# Fitting a nanobody to a Mesorhizobium DUF4279 protein

This site on the DUF4279 domain-containing protein from Mesorhizobium posed a mixed chemical problem. Its strands displayed basic, acidic and aromatic side chains beside a proline-rich loop, so a binder had to cover greasy surface while accommodating charges of both signs.

Target sequence: MAEISQSSASLRLFGDDLDPAELTKLLAGQPTYAVRKGDLHTYPPSQPPRIALKGLWRLSSESGKGDQLDHQIASILKTLTSDLGIWADLVRRFKVDMFCGVWLDEENQGLGFTPGTLQMLGERGIKLDLDIYYGLEPDLLAAQPLAK

Starting nanobody: EVQLVESGGGLVQPGGSLRLSCAASGRTIRRFTLAWYRQAPGKGRELVAGITRNGGTEYADSVKGRFTISRDNAKNTLYLQMNSLRPEDTAVYYCAAGRGLGGGSFEDDPIYWQYWGQGTLVTVSS

Predicted starting complex, target first:
Amino acid sequence: MAEISQSSASLRLFGDDLDPAELTKLLAGQPTYAVRKGDLHTYPPSQPPRIALKGLWRLSSESGKGDQLDHQIASILKTLTSDLGIWADLVRRFKVDMFCGVWLDEENQGLGFTPGTLQMLGERGIKLDLDIYYGLEPDLLAAQPLAK
Amino acid sequence: EVQLVESGGGLVQPGGSLRLSCAASGRTIRRFTLAWYRQAPGKGRELVAGITRNGGTEYADSVKGRFTISRDNAKNTLYLQMNSLRPEDTAVYYCAAGRGLGGGSFEDDPIYWQYWGQGTLVTVSS
């Protein structure tokens, strides 16, 4: 099966009452990013600060070349609690997803997931979201030379 | 790469209306979540309204019922209709496009806001 060009995975929890310290303790792992509702987003530092609409707790994999998505998801989940009671509580209290970026550079490419990774997502109640990009989208550069 | 250019700002009296436009170039906006943010002097940039690929919308409480976000994918343009304007709406308004996220709900994850416009000033004053 032809490989995708790049992938990334992020576990994300959102909620108005989200307390990053509480989630870090319950999940038994450090986030790559977290913020309370109403605080300033200061990441990435190259962008202006913005007021957070909701609390966020996110643990992201490193981006990887080729089809690494299954591994990226599994590595995130293996660093966190395996207590399914905690996961059930979190999914009731917060919006929880595994948000994945997938970048294609050819018209017909695929990726796969092992049964173990699918089981970990399913038993934790985590929604898998794939955001798939094709890098050959048309360039709109010629449309408006004076509009810029 | 996407470039975003806002227009339609200006001076308006309280109770008035303005329509902001954000013209995109480089790529179609069809696959982006889009938003308007604003920044008043001395304050952080705050969400005003967002719209997902599927048309789901979200508004800051301070603008609900007065502002309407919309997108026209064929014209590659995002709009903000602002009615019943108040002095506290005075700010520089920015459009933004994020590469991530489908679905019907809007999430404000900063890692996915990739493109920002230069801003257009709205002043609401007597």
């Amino acid at each position: 099966m032809a490989e995708i060009s790049q992938s990334s995975a992020s576990l994300r929890l959102f909620g108005d009452d989200l307390d990053p310290a509480e989630l870090t303790k319950l999940l038994a792992g450090q986030p790559t990013y977290a913020v309370r509702k109403g605080d300033l987003h200061t990441y990435p530092p190259s962008q202006p600060p913005r007021i957070a609409l909701k609390g966020l707790w996110r643990l992201s994999s490193e981006s990887g070349k080729g089809d690494q998505l299954d591994h990226q998801i599994a590595s995130i989940l293996k660093t966190l609690t395996s207590d399914l009671g905690i996961w059930a509580d979190l999914v009731r209290r917060f919006k929880v997803d595994m948000f994945c970026g997938v970048w294609l550079d050819e018209e017909n490419q695929g990726l796969g997931f092992t049964p173990g990774t699918l089981q970990m997502l399913g038993e934790r109640g985590i929604k898998l979201d794939l955001d798939i990009y094709y890098g050959l989208e048309p360039d709109l550069l010629a449309a408006q030379p004076l509009a810029k | 790469e996407v470039q975003l250019v806002e227009s339609g700002g200006g001076l308006v009296q309280p109770g008035g209306s303005l329509r902001l436009s954000c013209a995109a170039s480089g790529r179609t906006i069809r696959r982006f979540t889009l938003a308007w943010y604003r920044q008043a002097p001395g304050k952080g940039r705050e969400l005003v309204a967002g719209i997902t690929r599927n048309g789901g919308t979200e508004y800051a409480d301070s603008v609900k019922g007065r502002f309407t976000i919309s997108r026209d994918n064929a014209k590659n343009t995002l709009y903000l209709q602002m009615n019943s304007l108040r002095p506290e709406d005075t700010a520089v308004y920015y459009c933004a496009a994020g590469r991530g996220l489908g679905g019907g709900s809007f999430e404000d994850d900063p890692i996915y806001w990739q493109y920002w416009g230069q801003g257009t000033l709205v002043t609401v004053s007597s």

All structures and binding outcomes here were computed, not measured. Numbering runs sequentially along each chain, and residues belong to the binder unless labelled as the target's.

## Trial 1: G26->L, R31->A, S105->W

In CDR1, G26 grazed target D139 and L141, and R31 grazed target E137. In CDR3, S105 brushed target K95. The variant was predicted to be on par with the starting design, which stayed the running best. The pose shifted and none of the replacements made steady contact, suggesting peripheral positions.

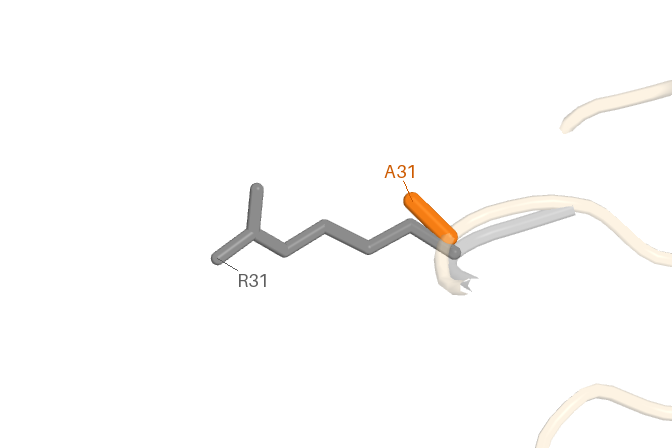
R31->A with the old binder laid onto the new pose, old side chain gray and new orange; target residues, blue in close-ups, are too distant to appear. Dashes in these pictures mark polar contacts in a single prediction; only those that persist from model to model count as bonds in the text.

## Trial 2: F106->S

F106 in CDR3 lightly touched target L53. According to the prediction, the serine variant bound about as well as the running best, which was retained. Serine found no steady partner, so the ring had probably contributed little.

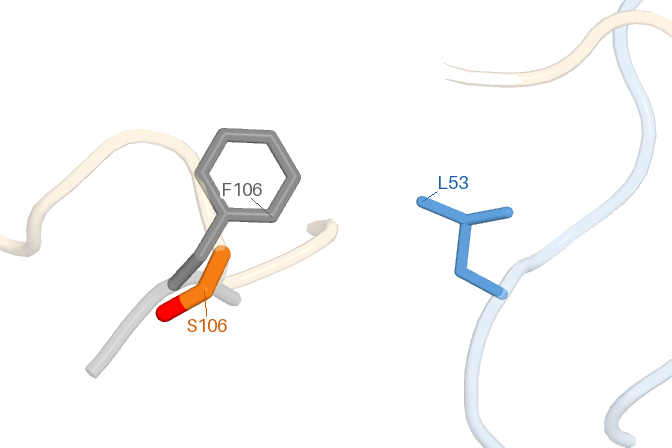
F106->S with target L53.

## Trial 3: R27->L, D108->I, D109->K

R27 in CDR1 grazed target P138. In CDR3, D108 hydrogen-bonded to target H41, paired with target R50 and rested against target L53. D109 formed salt bridges with target R12 and R58 and lay against target F14 and L56.

With these substitutions, binding was expected to weaken, and they were dropped. No reliable pose emerged. Losing two acids and bringing lysine toward arginines plausibly hurt, though no single substitution could be blamed.

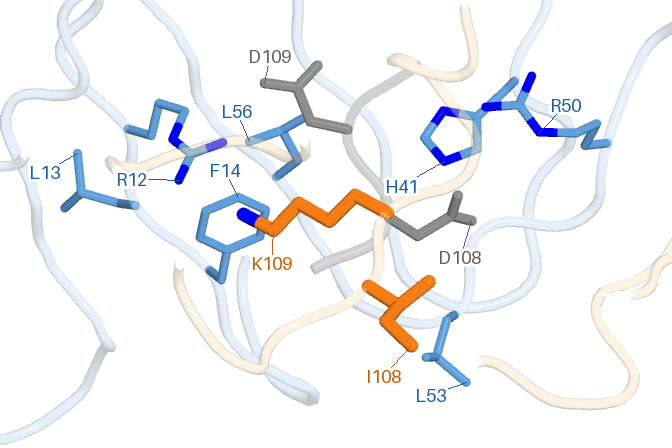
D109->K and D108->I laid onto the earlier pose, with target R12, F14, H41, R50, L53 and L56.

## Trial 4: L101->G

L101 in CDR3 packed against F99 on a target strand. Glycine gave a predicted affinity gain and entered the running best. It only skimmed that ring, but in the shifted pose R99 gained a salt bridge to target D131 and the G103 backbone bonded to target D129. Less bulk or more backbone freedom may have let the loop settle.

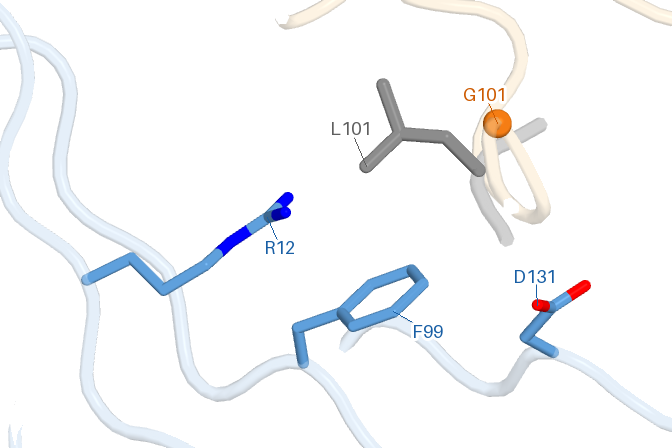
L101->G with target R12, F99 and D131.

## Trial 5: Y112->L

Y112 in CDR3 also leaned on target F99. Leucine was modelled as a probable improvement and joined G101 in the running best. It kept that packing, and D108 recovered a hydrogen bond to target H41, although other contacts lapsed. The smaller hydrophobe perhaps fitted more comfortably.

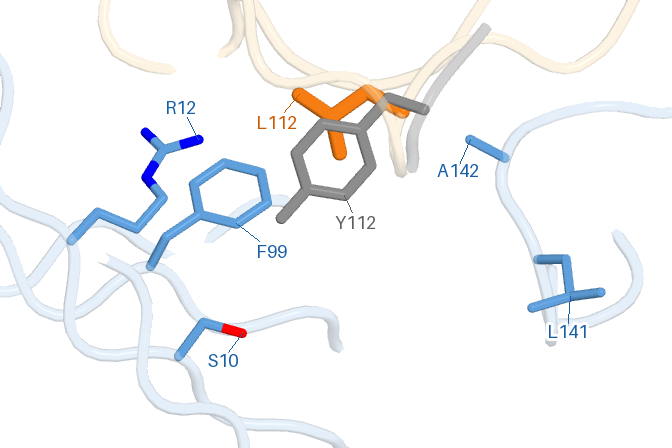
Y112->L with target S10, R12, F99, L141 and A142.

## Trial 6: S105->Y, D109->G, P110->A

S105 now hydrogen-bonded to target K95, D109 bridged target R12 and R58, and P110 sat against target Y33 and H41. The variant's computed hold was weaker, and it was discarded. Y105 bonded to target D97 and A110 met target F14, but G109 made only glancing contacts. The lost salt bridges were one possible cause.

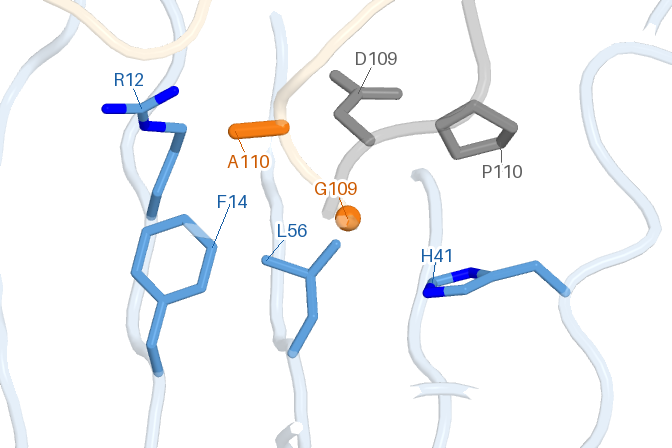
P110->A and D109->G with target R12, F14, H41 and L56, the old binder laid onto the new pose.

## Trial 7: D109->G

Here D109, with its two salt bridges and packing against target F14, changed alone. The result was predicted to be a far poorer binder than the running best. Both bridges vanished, the pose moved, and R99 lost target W103 and D131. The carboxylate apparently anchored much of CDR3.

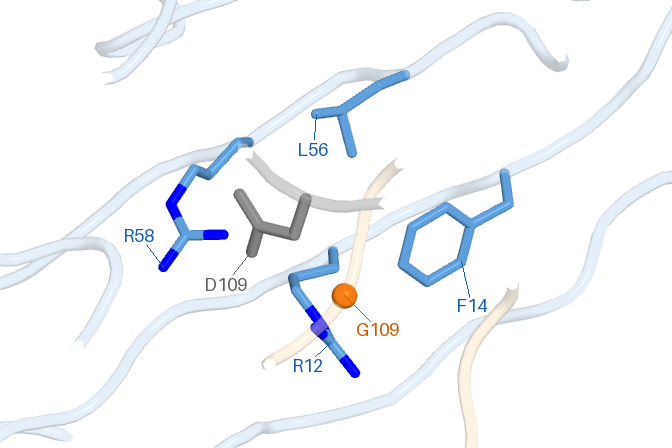
D109->G with target R12, F14, L56 and R58.

## Trial 8: R99->Y, G103->Q, D109->H

R99 in CDR3 lay against target W103 and Y133 and paired with target D131. G103 had no steady partner, while D109 held the two target arginines. According to the prediction, this variant bound far worse. Y99 met target L136 and Q103 met target D129, but H109 merely brushed target R50. The new packing probably could not replace the charge pairs.

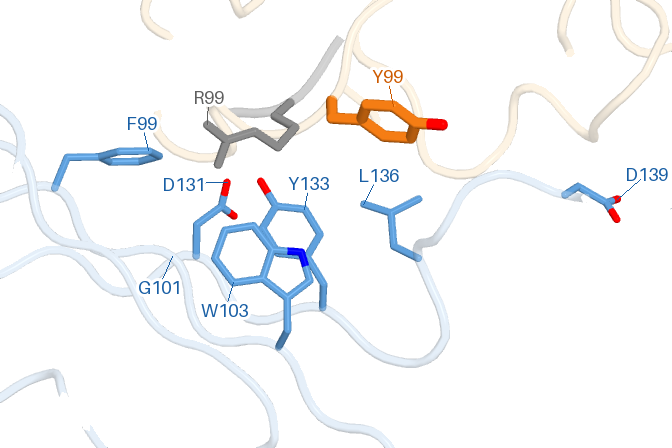
R99->Y with target F99, W103, D131, Y133 and L136.

## Trial 9: R27->Y, G100->M, Y115->F

R27 bonded to the backbone of target G135 and touched target L136. In CDR3, the G100 backbone bonded to target D131 and Y133, while Y115 had no steady contact. Binding was expected to persist roughly unchanged, and the running best stood. Y27 and M100 made only faint contacts, but F115 packed against target L140. Gains and losses may have cancelled.

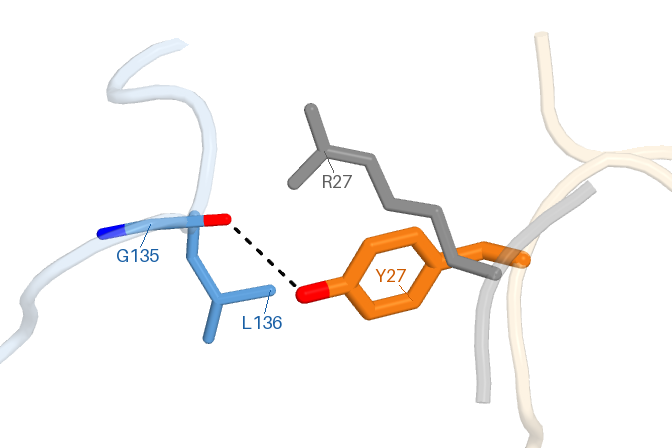
R27->Y with target G135 and L136.

## Trial 10: E107->D, D109->A, P110->L

E107 in CDR3 paired with target K95, D109 bridged the target arginines, and P110 touched target Y33 and H41. The substitutions gave a large predicted affinity loss. L110 moved against target R12, F14 and L56, while D107 and A109 hardly engaged. Hydrophobic coverage seemed a poor exchange for salt bridges.

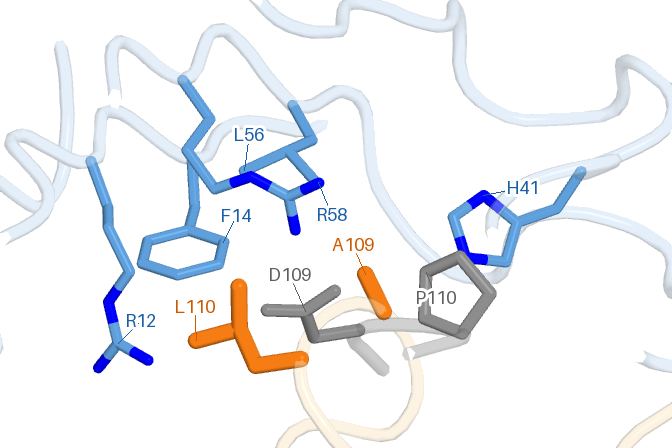
P110->L and D109->A with target R12, F14, H41, L56 and R58, the old binder laid onto the new pose.

## Trial 11: E107->D

E107, the partner of target K95, was shortened alone. This was modelled as a probable wash and was not kept. D107 bridged both target R12 and K95 but approached target D97 and D129, so repulsion may have offset the added attraction.

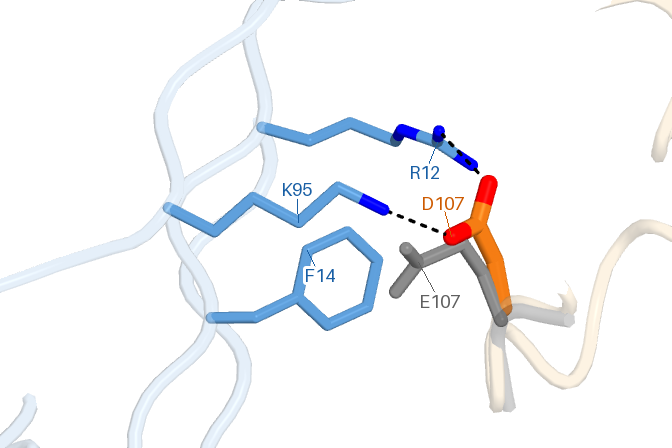
E107->D with target R12, F14 and K95.

## Trial 12: D109->Q

D109, paired with target R12 and R58, became a neutral amide. The binder's computed hold was far weaker. Q109 only grazed target R58 and the pose shifted, suggesting that polarity could not stand in for a compact negative charge.

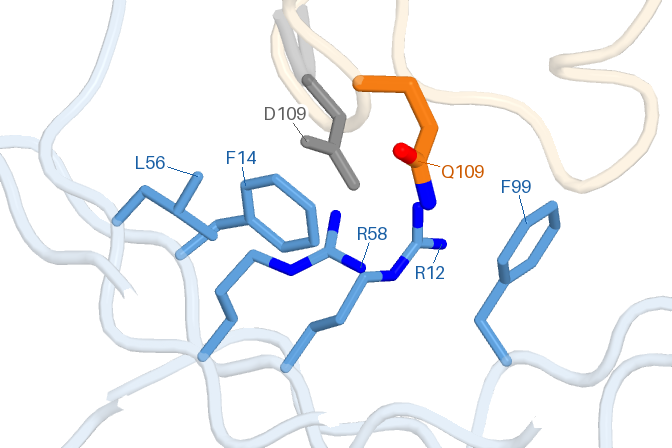
D109->Q with target R12, F14, L56, R58 and F99.

## Trial 13: G103->H, D108->W, D109->W

G103 lacked a steady contact, D108 bonded to target H41 and the backbone of target L53, and D109 held its arginine pair. The variant was predicted to be a far poorer binder. H103 skimmed target D129, W108 found no stable partner, and W109 lay against target A52 and L53. The bulky rings probably could not reproduce the acids' polar network.

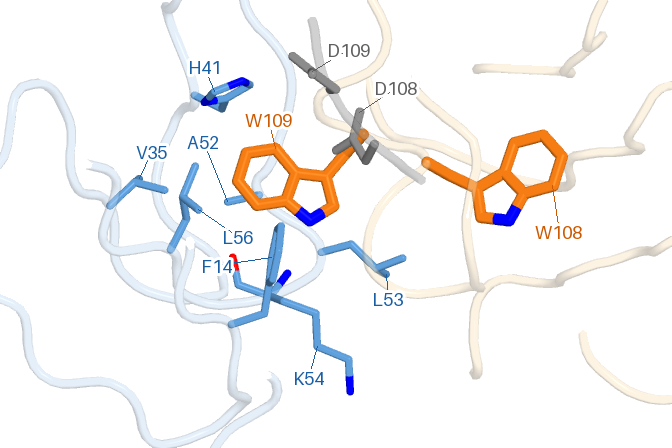
D109->W and D108->W with target F14, H41, A52, L53 and L56, the old binder laid onto the new pose.

## Trial 14: R99->P

R99 paired with target D131 and rested against target W103 and Y133. According to the prediction, the proline variant bound far worse. P99 touched target Y133 and L141 but made no salt bridge. G100 also lost its bond to target Y133, and L112 left target F99, so backbone restriction may have mattered alongside the missing side chain.

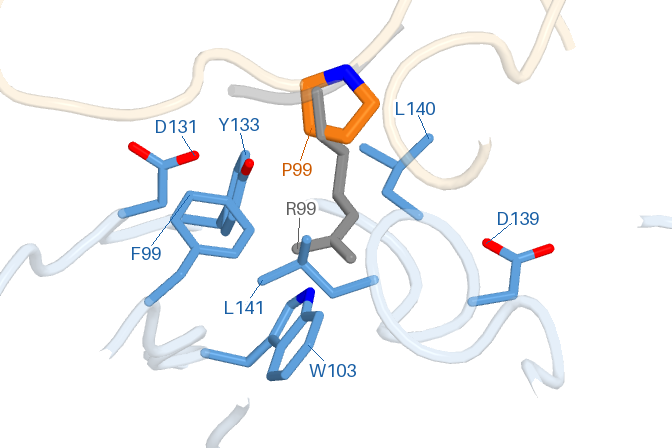
R99->P with target F99, W103, D131, Y133 and L141.

## Trial 15: R27->Q, G104->D, E107->D

R27 contacted target G135 and L136, G104 in CDR3 had no steady partner, and E107 paired with target K95. With these substitutions, binding was expected to strengthen, and all three entered the running best.

D107 paired with target R12, while Q27 and D104 made no steady contact. In the shifted pose, Y37 and the D108 backbone bonded to target R50 and F106 packed against target L53, although R99 lost its salt bridge. E107->D alone had been neutral, so the gain presumably needed one or both of the others. The contacts did not reveal which.

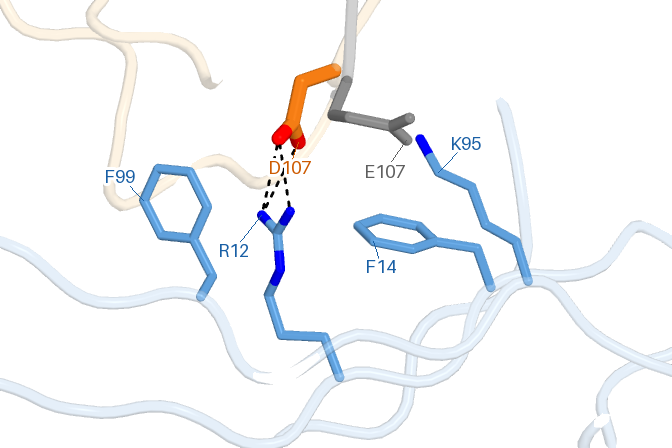
E107->D with target R12, F14, K95 and F99.

## What this target wants from a binder

The overall best carried R27->Q, L101->G, G104->D, E107->D and Y112->L. It was predicted to bind far better than the start, with moderate confidence in its interface.

Final sequence: EVQLVESGGGLVQPGGSLRLSCAASGQTIRRFTLAWYRQAPGKGRELVAGITRNGGTEYADSVKGRFTISRDNAKNTLYLQMNSLRPEDTAVYYCAAGRGGGGDSFDDDPILWQYWGQGTLVTVSS

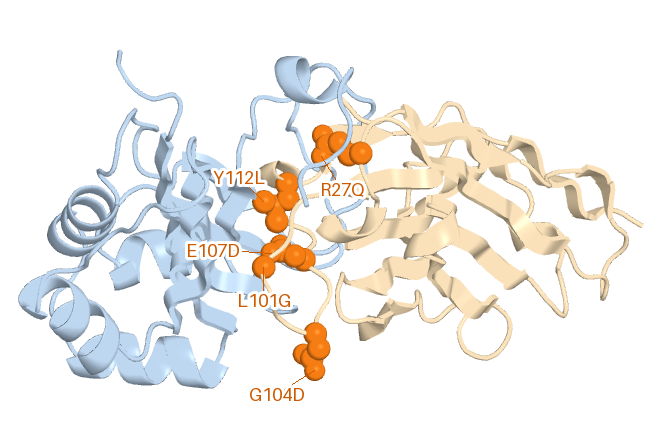
The final complex, target pale blue and binder pale orange, with side chains that differ from the start as orange spheres.

Above all, the predictions favored aspartate at binder position 109, facing target R12 and R58. Every variant replacing it fared worse, including two single substitutions. Around it, the best design kept an acid at 107, D108 against target H41, R50 and L53, and P110 and I111 against target Y43. Framework Y37, R45, L47 and W116 held the target loop from Q47 to L53, though they were never varied.

The predictions also favored arginine at 99 beside target Y133, glycine over leucine at 101, and leucine over tyrosine at 112 against target F99. CDR1 appeared tolerant. The changes to avoid were removing the charge at 109, placing proline at 99 and, on evidence from combined substitutions only, putting hydrophobic bulk at 108.